Biochemist: The target is a bacterial transcriptional regulator of the ArsR family.

Target sequence: MTDDIFQISEPHEDLLSELRGKMLSDDSLKDLADTFKLLSDFTRVKILYVLSLSELCVQDISELTGVSQSAVSHQLRILRNSRLVSWKKTGKQVFYSLNSDAVRALIEKGMEHSV

Starting minibinder: PTLKEKVQYIADNDFDEDALDIDDVAVDLYHNLFLIEDNGYDVYIDDEDGKLVVRATDEDGNRVVVEAEEIGEEDGFVEAKLTVTPVQ

The two are predicted to dock like this:
């Protein structure tokens, strides 16, 4: 009789059924993994961090990060093509920003974890 | 070489820069001109009838405009023709 009290098979089956209905596809999880792979580069993280503070042109990013303008431009192409940053024309210049509130949250939460 | 020839060389140089749309091509050229040709140019990006162009002026006051035209697509990236035109 006491052994029946310690067996909880029905809740486990219900939980697994519920969780299976919430599962993302492998393709979605692969996209997530690819995003984290992009973030595993120190230079890219420095650029994303300063962009989390303000919209910036390449020169401002270079001065704040200590990364050369050519390296910044190269990394911005990678980040743009991966939809982590976007640009806009402001007058005669190009300014970069994080592509979405989701990207901003990702950087900010990463900072909270690492501090 | 003339400003047109210098800018055309940079535009024709194969940097293996991937671009997802034609406006990204213009932004990439803007950055390349700014970085490759030392501060002898005044380079900026401009909007002409909803199309981005890149303008450059050398120390002698010679001016060019660079226009990008999409001519195809390969592997999701645009293929573009860059045309450099002297401006008075």
């Amino acid at each position: 009789m006491t052994d029946d009290i310690f067996q909880i098979s029905e809740p486990h089956e219900d939980l697994l059924s519920e969780l299976r209905g919430k599962m993302l596809s492998d393709d979605s999880l692969k996209d997530l993994a690819d995003t984290f792979k992009l973030l595993s580069d120190f230079t890219r993280v420095k650029i994303l961090y300063v962009l989390s503070l303000s919209e910036l042109c390449v020169q401002d990013i270079s001065e704040l990060t200590g990364v050369s303008q050519s390296a910044v431009s190269h990394q911005l192409r990678i980040l743009r093509n991966s939809r982590l940053v976007s640009w806009k024309k402001t007058g005669k210049q190009v300014f970069y920003s994080l592509n979405s509130d989701a990207v901003r949250a990702l950087i900010e939460k990463g900072m909270e974890h690492s501090v | 070489p003339t400003l047109k020839e210098k800018v055309q060389y940079i535009a024709d140089n194969d940097f293996d820069e991937d671009a997802l749309d034609i406006d990204d091509v213009a932004v990439d050229l803007y950055h390349n001109l700014f970085l490759i040709e030392d501060n002898g140019y005044d380079v900026y990006i401009d909007d002409e009838d909803g199309k981005l162009v890149v303008r450059a002026t050398d120390e002698d006051g010679n001016r060019v405009v660079v226009e990008a035209e999409e001519i195809g697509e390969e592997d999701g990236f645009v293929e573009a023709k860059l045309t450099v035109t002297p401006v008075q």

Structural biologist: Every structure and binding change here comes from a computational model assessing predicted interfaces, not from measurement.

Biochemist: What happens with H31D and N32L, in the binder's second helix?

Structural biologist: H31 rests against target V58 and hydrogen-bonds to target Y96, while N32 has no regular partner. The pair is predicted to destabilize the complex greatly, leaving no reliable binding pose. A charge beside hydrophobic V58 may be costly, though N32L could contribute.

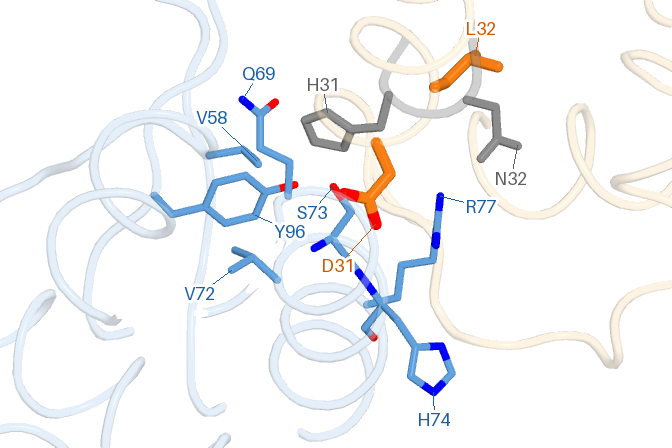
Binder swaps H31D and N32L near target V58 and Y96, with old side chains gray, new ones orange and target residues blue. Each close-up shows one of several predicted models, with close polar atoms joined by dashes; some don't hold up in repeat predictions, and the text doesn't count them.

Biochemist: And the mutant with D24A and Y44Q?

Structural biologist: Helical D24 forms a salt bridge with target R80 and a hydrogen bond with target W87. Y44, in the first strand, lies against target K92. Strong destabilization is predicted, and the binder's placement becomes uncertain. Alanine can supply neither of D24's polar interactions, a plausible cause.

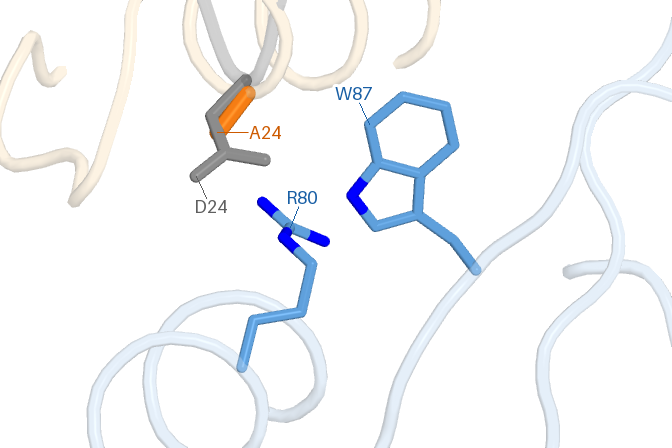
D24A with target R80 and W87.

Biochemist: How about E17Q, D24G, L35I and D46E together?

Structural biologist: Besides D24's bonds, this involves helical L35, which meets target Q69 and S70. D46 grazes target K89, and loop residue E17 has no consistent contact. This mutant is also predicted to destabilize the complex severely, with no clear pose. Glycine removes the carboxylate and tends to loosen helices, but the blame may be shared.

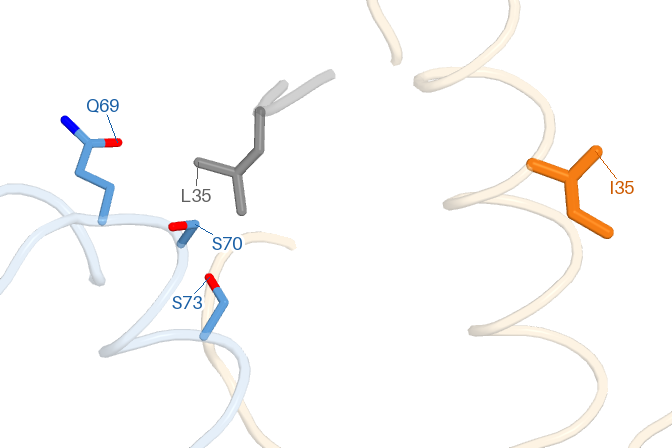
L35I near target Q69, S70 and S73.

Biochemist: What do the aromatic swaps D23Y and V27W do?

Structural biologist: D23 and V27 sit a helical turn apart against target W87, and V27 also touches target V94. The model predicts a much less stable complex and cannot place the binder convincingly. Large rings may crowd a patch that valine already fills.

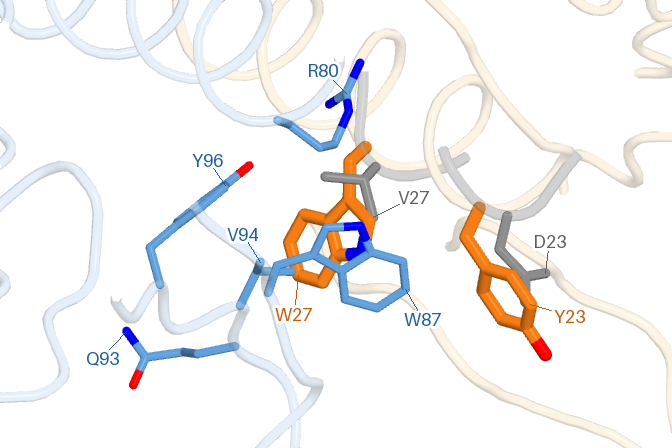
D23Y and V27W near target W87 and V94.

Biochemist: What about D28I with Y30D?

Structural biologist: On the same helix, D28 leans on target R77 and pairs with target R80, while Y30 covers target V94. These swaps are predicted to destabilize the complex heavily, and no trustworthy pose emerges. The likely trouble is removing an acid beside arginines while adding one beside a hydrophobic side chain.

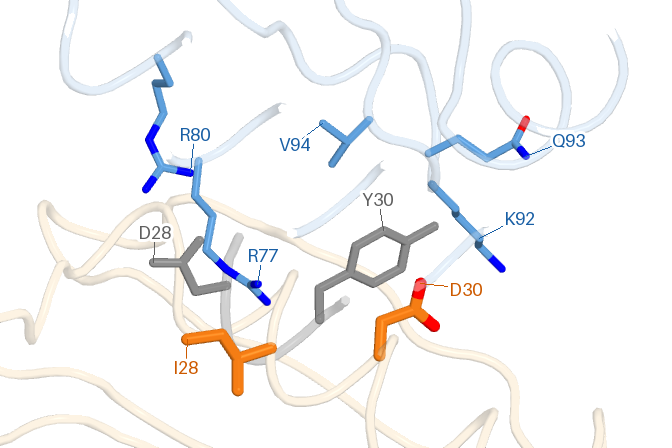
D28I and Y30D near target R77, R80 and V94.

Biochemist: How does E17D with Y44A fare?

Structural biologist: E17 has no fixed partner, and Y44 lies along target K92. The predicted destabilization is clear, though smaller than the earlier ones, and the pose is again doubtful. Since E17D keeps its charge, I suspect the loss of the ring, which can shelter lysine's hydrocarbon stem.

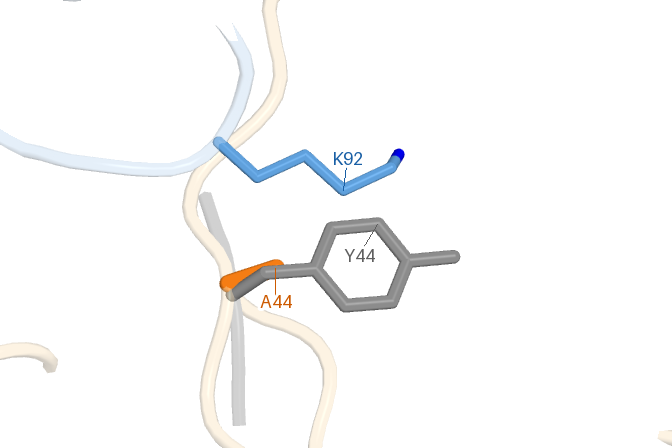
Y44A with target K92.

Biochemist: And V27K with D28Q?

Structural biologist: V27 contacts target W87 and V94, and D28 engages target R77 and R80. A large loss of complex stability is predicted, without a dependable pose. Lysine brings charge to a nonpolar patch and glutamine cannot form a salt bridge, so either could be responsible.

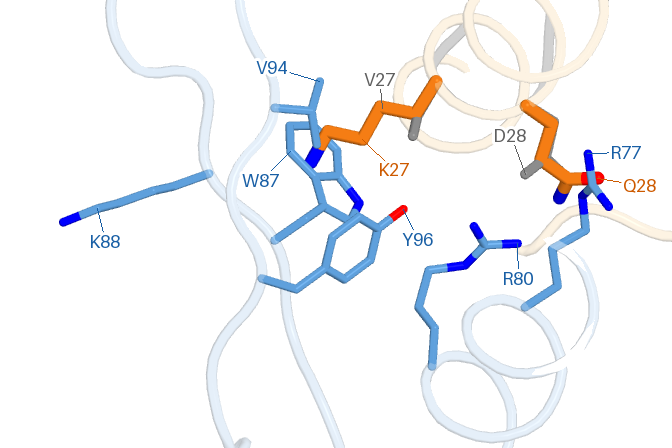
V27K and D28Q near target R77, R80, W87 and V94.

Biochemist: What comes of L20I and Y30W?

Structural biologist: Loop residue L20 touches target N81, and Y30 sits on target V94. Although both swaps are conservative, they are predicted to destabilize the complex sharply. With no settled pose, the contacts cannot say why, though shape may matter as much as chemical class.

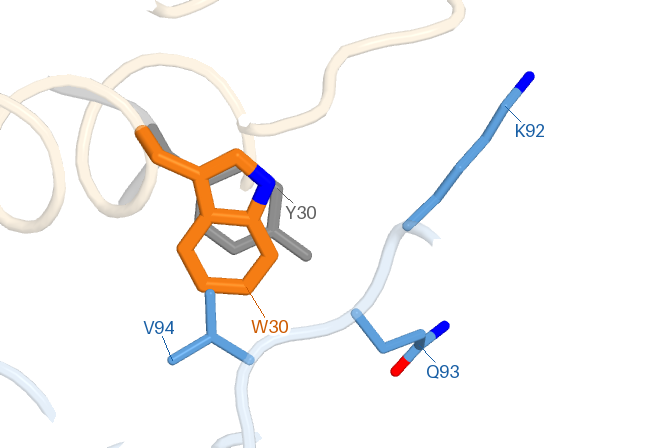
Y30W near target K92, Q93 and V94.

Biochemist: What if Y30D comes with N32S?

Structural biologist: Y30 provides the cover for target V94, whereas N32 has no lasting contact. The complex is predicted to be far less stable, its arrangement unresolved. Both mutants containing Y30D fare badly, which suggests that aspartate is a poor replacement for this ring.

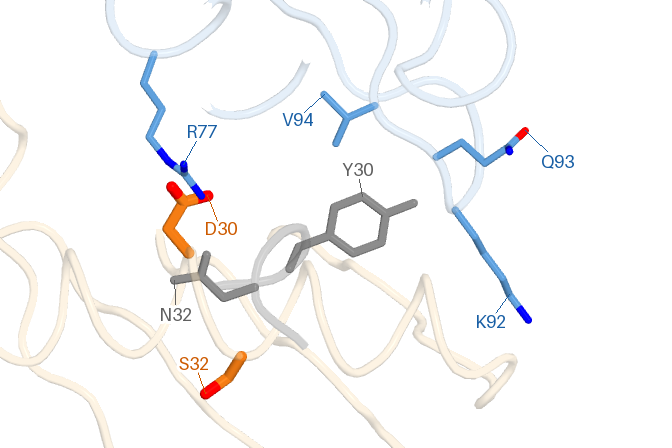
Y30D and N32S near target R77 and V94.

Biochemist: Take E17Q, I45Q, D46E and F77Y.

Structural biologist: I45, in the first strand, nestles against target K89 and V94. D46 only brushes target K89, binder F77 brushes target N81, and E17 lacks a steady partner. The set is predicted to destabilize the complex greatly and yields no credible pose. Making I45 polar is my main suspect, so the starting design is still the best design so far.

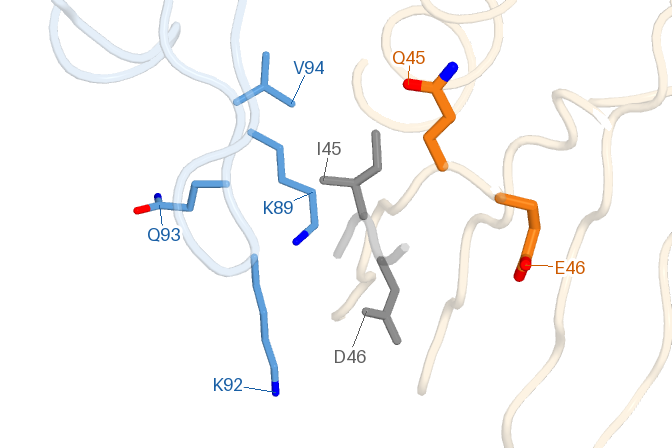
I45Q and D46E near target K89 and V94.

Biochemist: What about D18Q and L35A?

Structural biologist: Loop residue D18 hydrogen-bonds through backbone to target N81, and L35 meets target Q69 and S70. This pair is predicted to stabilize the complex, and becomes the best design so far. Q18 keeps the backbone bond, while A35 has no steady contact here. The contacts don't explain the gain, but leucine's bulk appears dispensable.

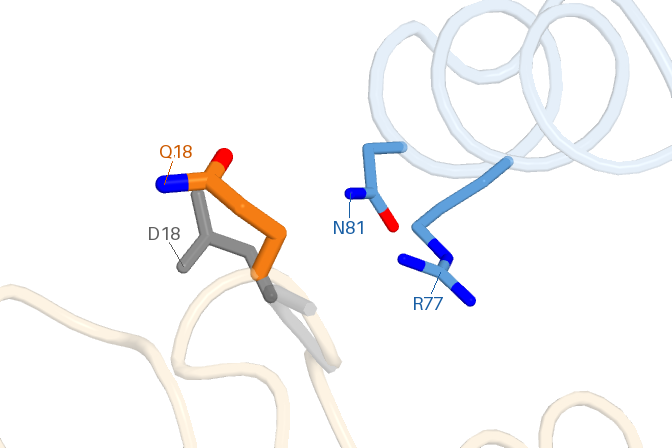
D18Q with target R77 and N81.

Biochemist: On that new background, what do D16A and I45V do?

Structural biologist: D16, in the loop, has no regular partner. I45 now contacts target K89, K92 and V94, with a hydrogen bond between its backbone and that of K92. Pronounced destabilization is predicted, and the pose becomes unreliable. Valine may be too short to fill the space, although D16A could also disturb the loop.

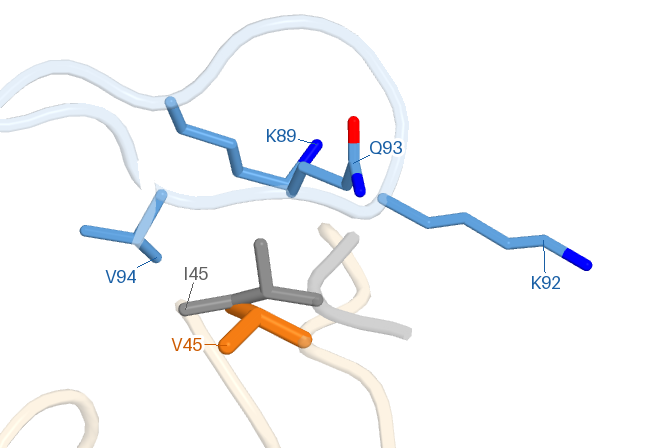
I45V near target K89, K92 and V94.

Biochemist: And D16Y with D24T?

Structural biologist: D16 is still unpartnered, while D24 bonds to target R80 and W87. The swaps are predicted to destabilize the complex badly, leaving its geometry in doubt. Threonine can hydrogen-bond but has no charge, so polarity alone may be insufficient at position 24.

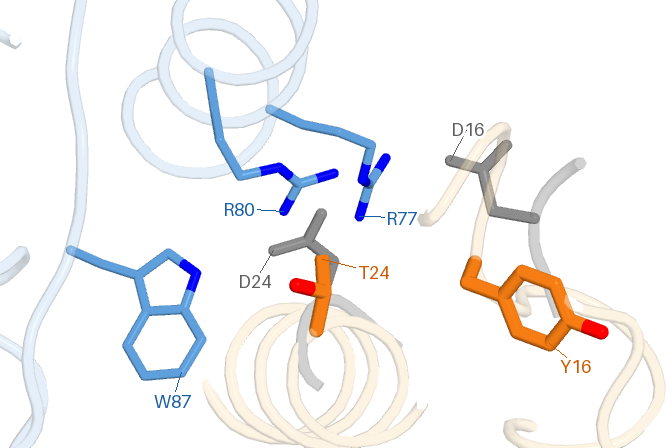
D16Y and D24T near target R77, R80 and W87.

Biochemist: How do D24E and F34L behave?

Structural biologist: D24 has those same bonds, and helical F34 rests on target Q59. The prediction is a more stable complex, so both swaps enter the best design so far. E24 retains the salt bridge and hydrogen bond and also presses against W87. L34 just skims target Q59 and Q69, and I45 gains contact with target Q93. Keeping the carboxylate probably preserves the anchor, but neither swap can be credited alone.

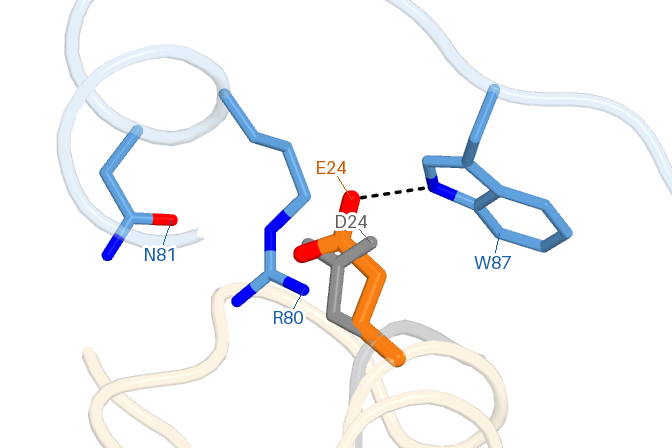
D24E with target R80, N81 and W87.

Biochemist: What about D14E, Q18N, D28Y and Y44L?

Structural biologist: At this stage, loop residue D14 pairs with target R77, and D28 with target R77 and R80. Q18 makes backbone hydrogen bonds to target R80 and N81, and Y44 lies on target K92. Together the swaps are predicted to destabilize the complex markedly, with no firm pose. Losing D28's charge is a likely contributor, as with the isoleucine and glutamine mutants.

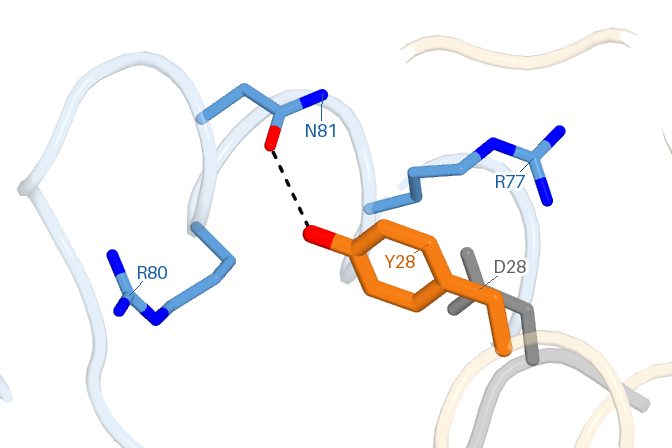
D28Y near target R77, R80 and N81.

Biochemist: And L20F with Y44R?

Structural biologist: L20 now only grazes target N81, and Y44 still flanks target K92. Predicted stability falls steeply, and the binder has no clear position. Arginine might repel the lysine, but neutral replacements of Y44 also appear in poorer mutants, so the missing ring may be the common problem.

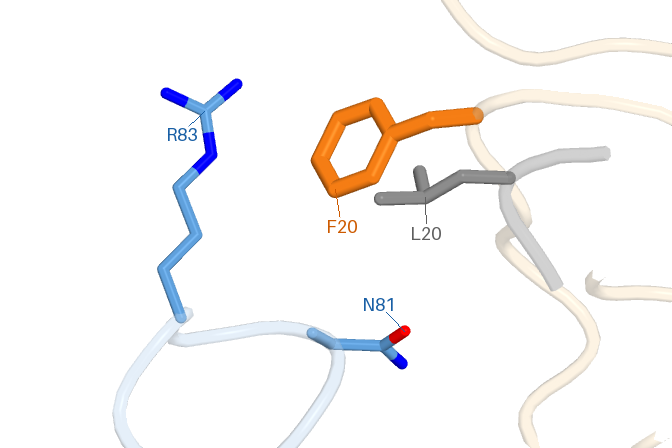
L20F near target N81 and R83.

Biochemist: What follows from L20P, E24K, A35V and D46N?

Structural biologist: E24 binds target R80 and W87, and A35 now touches target S70. L20 and D46 lightly contact target N81 and K89, respectively. Major destabilization of the complex is predicted, with no convincing pose. The charge reversal facing R80 is the obvious suspect, though proline could also reshape the loop.

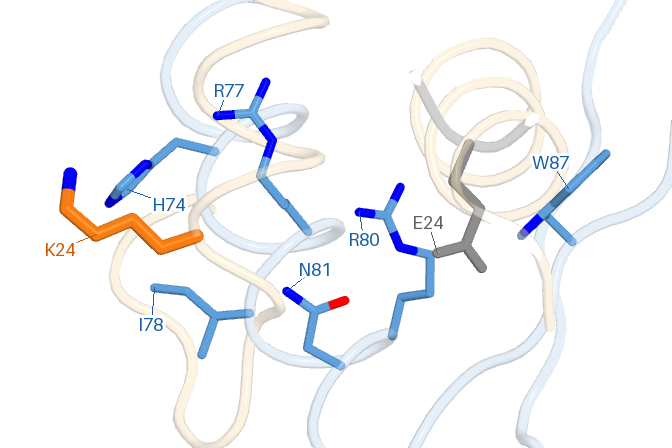
E24K near target R77, R80 and W87.

Biochemist: What do D21T and E67K do?

Structural biologist: Neither D21, in the loop, nor E67, in the third strand, has a steady target contact. The pair is predicted to stabilize the complex and is carried into the best design so far. The new side chains have no regular partners either, so contacts offer no explanation. An indirect effect on this very acidic binder's charge or fold is possible.

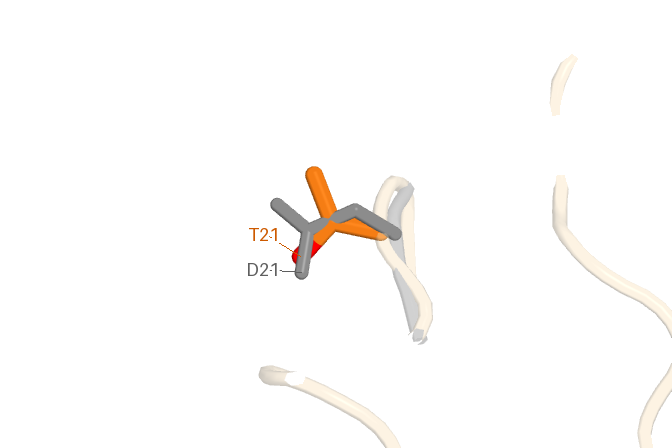
D21T, with no target residue close enough to draw.

Biochemist: And E17Q, L20W, E24D and H31N?

Structural biologist: E17 now forms a salt bridge with target R77, and L20 skims target N81. E24 binds target R80 and W87, while H31 contacts target V58, S73 and Y96, hydrogen-bonding to the last. This mutant is predicted to stabilize the complex, and all its swaps are kept.

W20 lies against target N81 and R83 and hydrogen-bonds to N81's backbone, which isoleucine, phenylalanine and proline side chains cannot do. D24 keeps the salt bridge and hydrogen bond, and N31 keeps only the bond to Y96. Q17 scarcely reaches R77, but D14 regains a salt bridge there and D28 settles against it. The tryptophan is an attractive explanation, though it isn't tested alone.

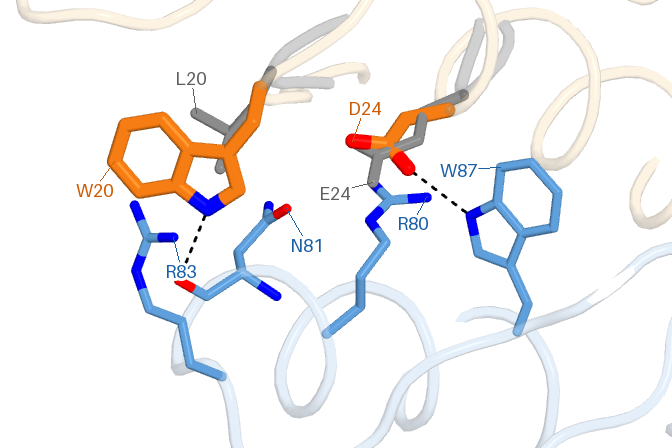
E24D and L20W with target R80, N81, R83 and W87.

Biochemist: Which design is best overall?

Structural biologist: That last mutant, which is predicted to form a far more stable complex than the start, with a well-defined interface. It carries E17Q, D18Q, L20W, D21T, H31N, F34L, L35A and E67K, with position 24 back to aspartate.

Final sequence: PTLKEKVQYIADNDFDQQAWTIDDVAVDLYNNLLAIEDNGYDVYIDDEDGKLVVRATDEDGNRVVVKAEEIGEEDGFVEAKLTVTPVQ

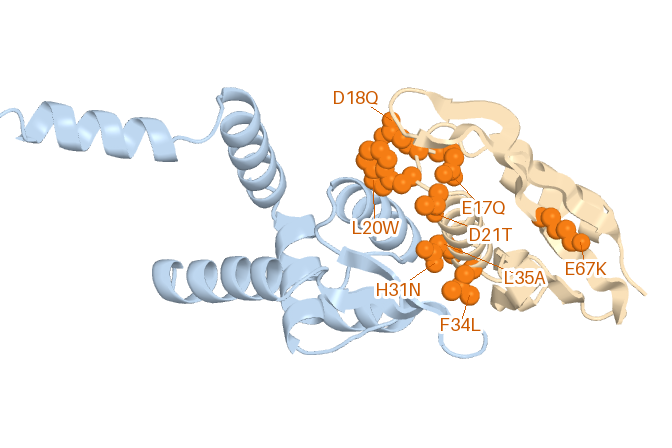
The final complex, with the target pale blue, the binder pale orange and side chains that differ from the start as orange spheres.

Biochemist: So what does this target want from a binder?

Structural biologist: The predictions favor acids facing its R77 and R80: aspartate or glutamate at binder position 24, which also bonds to target W87, and aspartate at 14 and 28. They favor close-fitting hydrophobic groups on the target's strands, with V27 on W87 and V94, Y30 on V94, Y44 along K92, I45 between K89 and V94, and L52 on W87 and K89.

Around these, the preferred design puts the binder's Q18 and W20 against target N81, a neutral hydrogen-bonding side chain at 31 toward target Y96, and a small residue at 35 near target Q69 and S70.

The predictions argue against losing the acid at 24 or 28, resizing or charging V27, replacing either interface tyrosine, and making I45 shorter or polar. Every mutant combines swaps, so each of these single-position preferences remains an inference.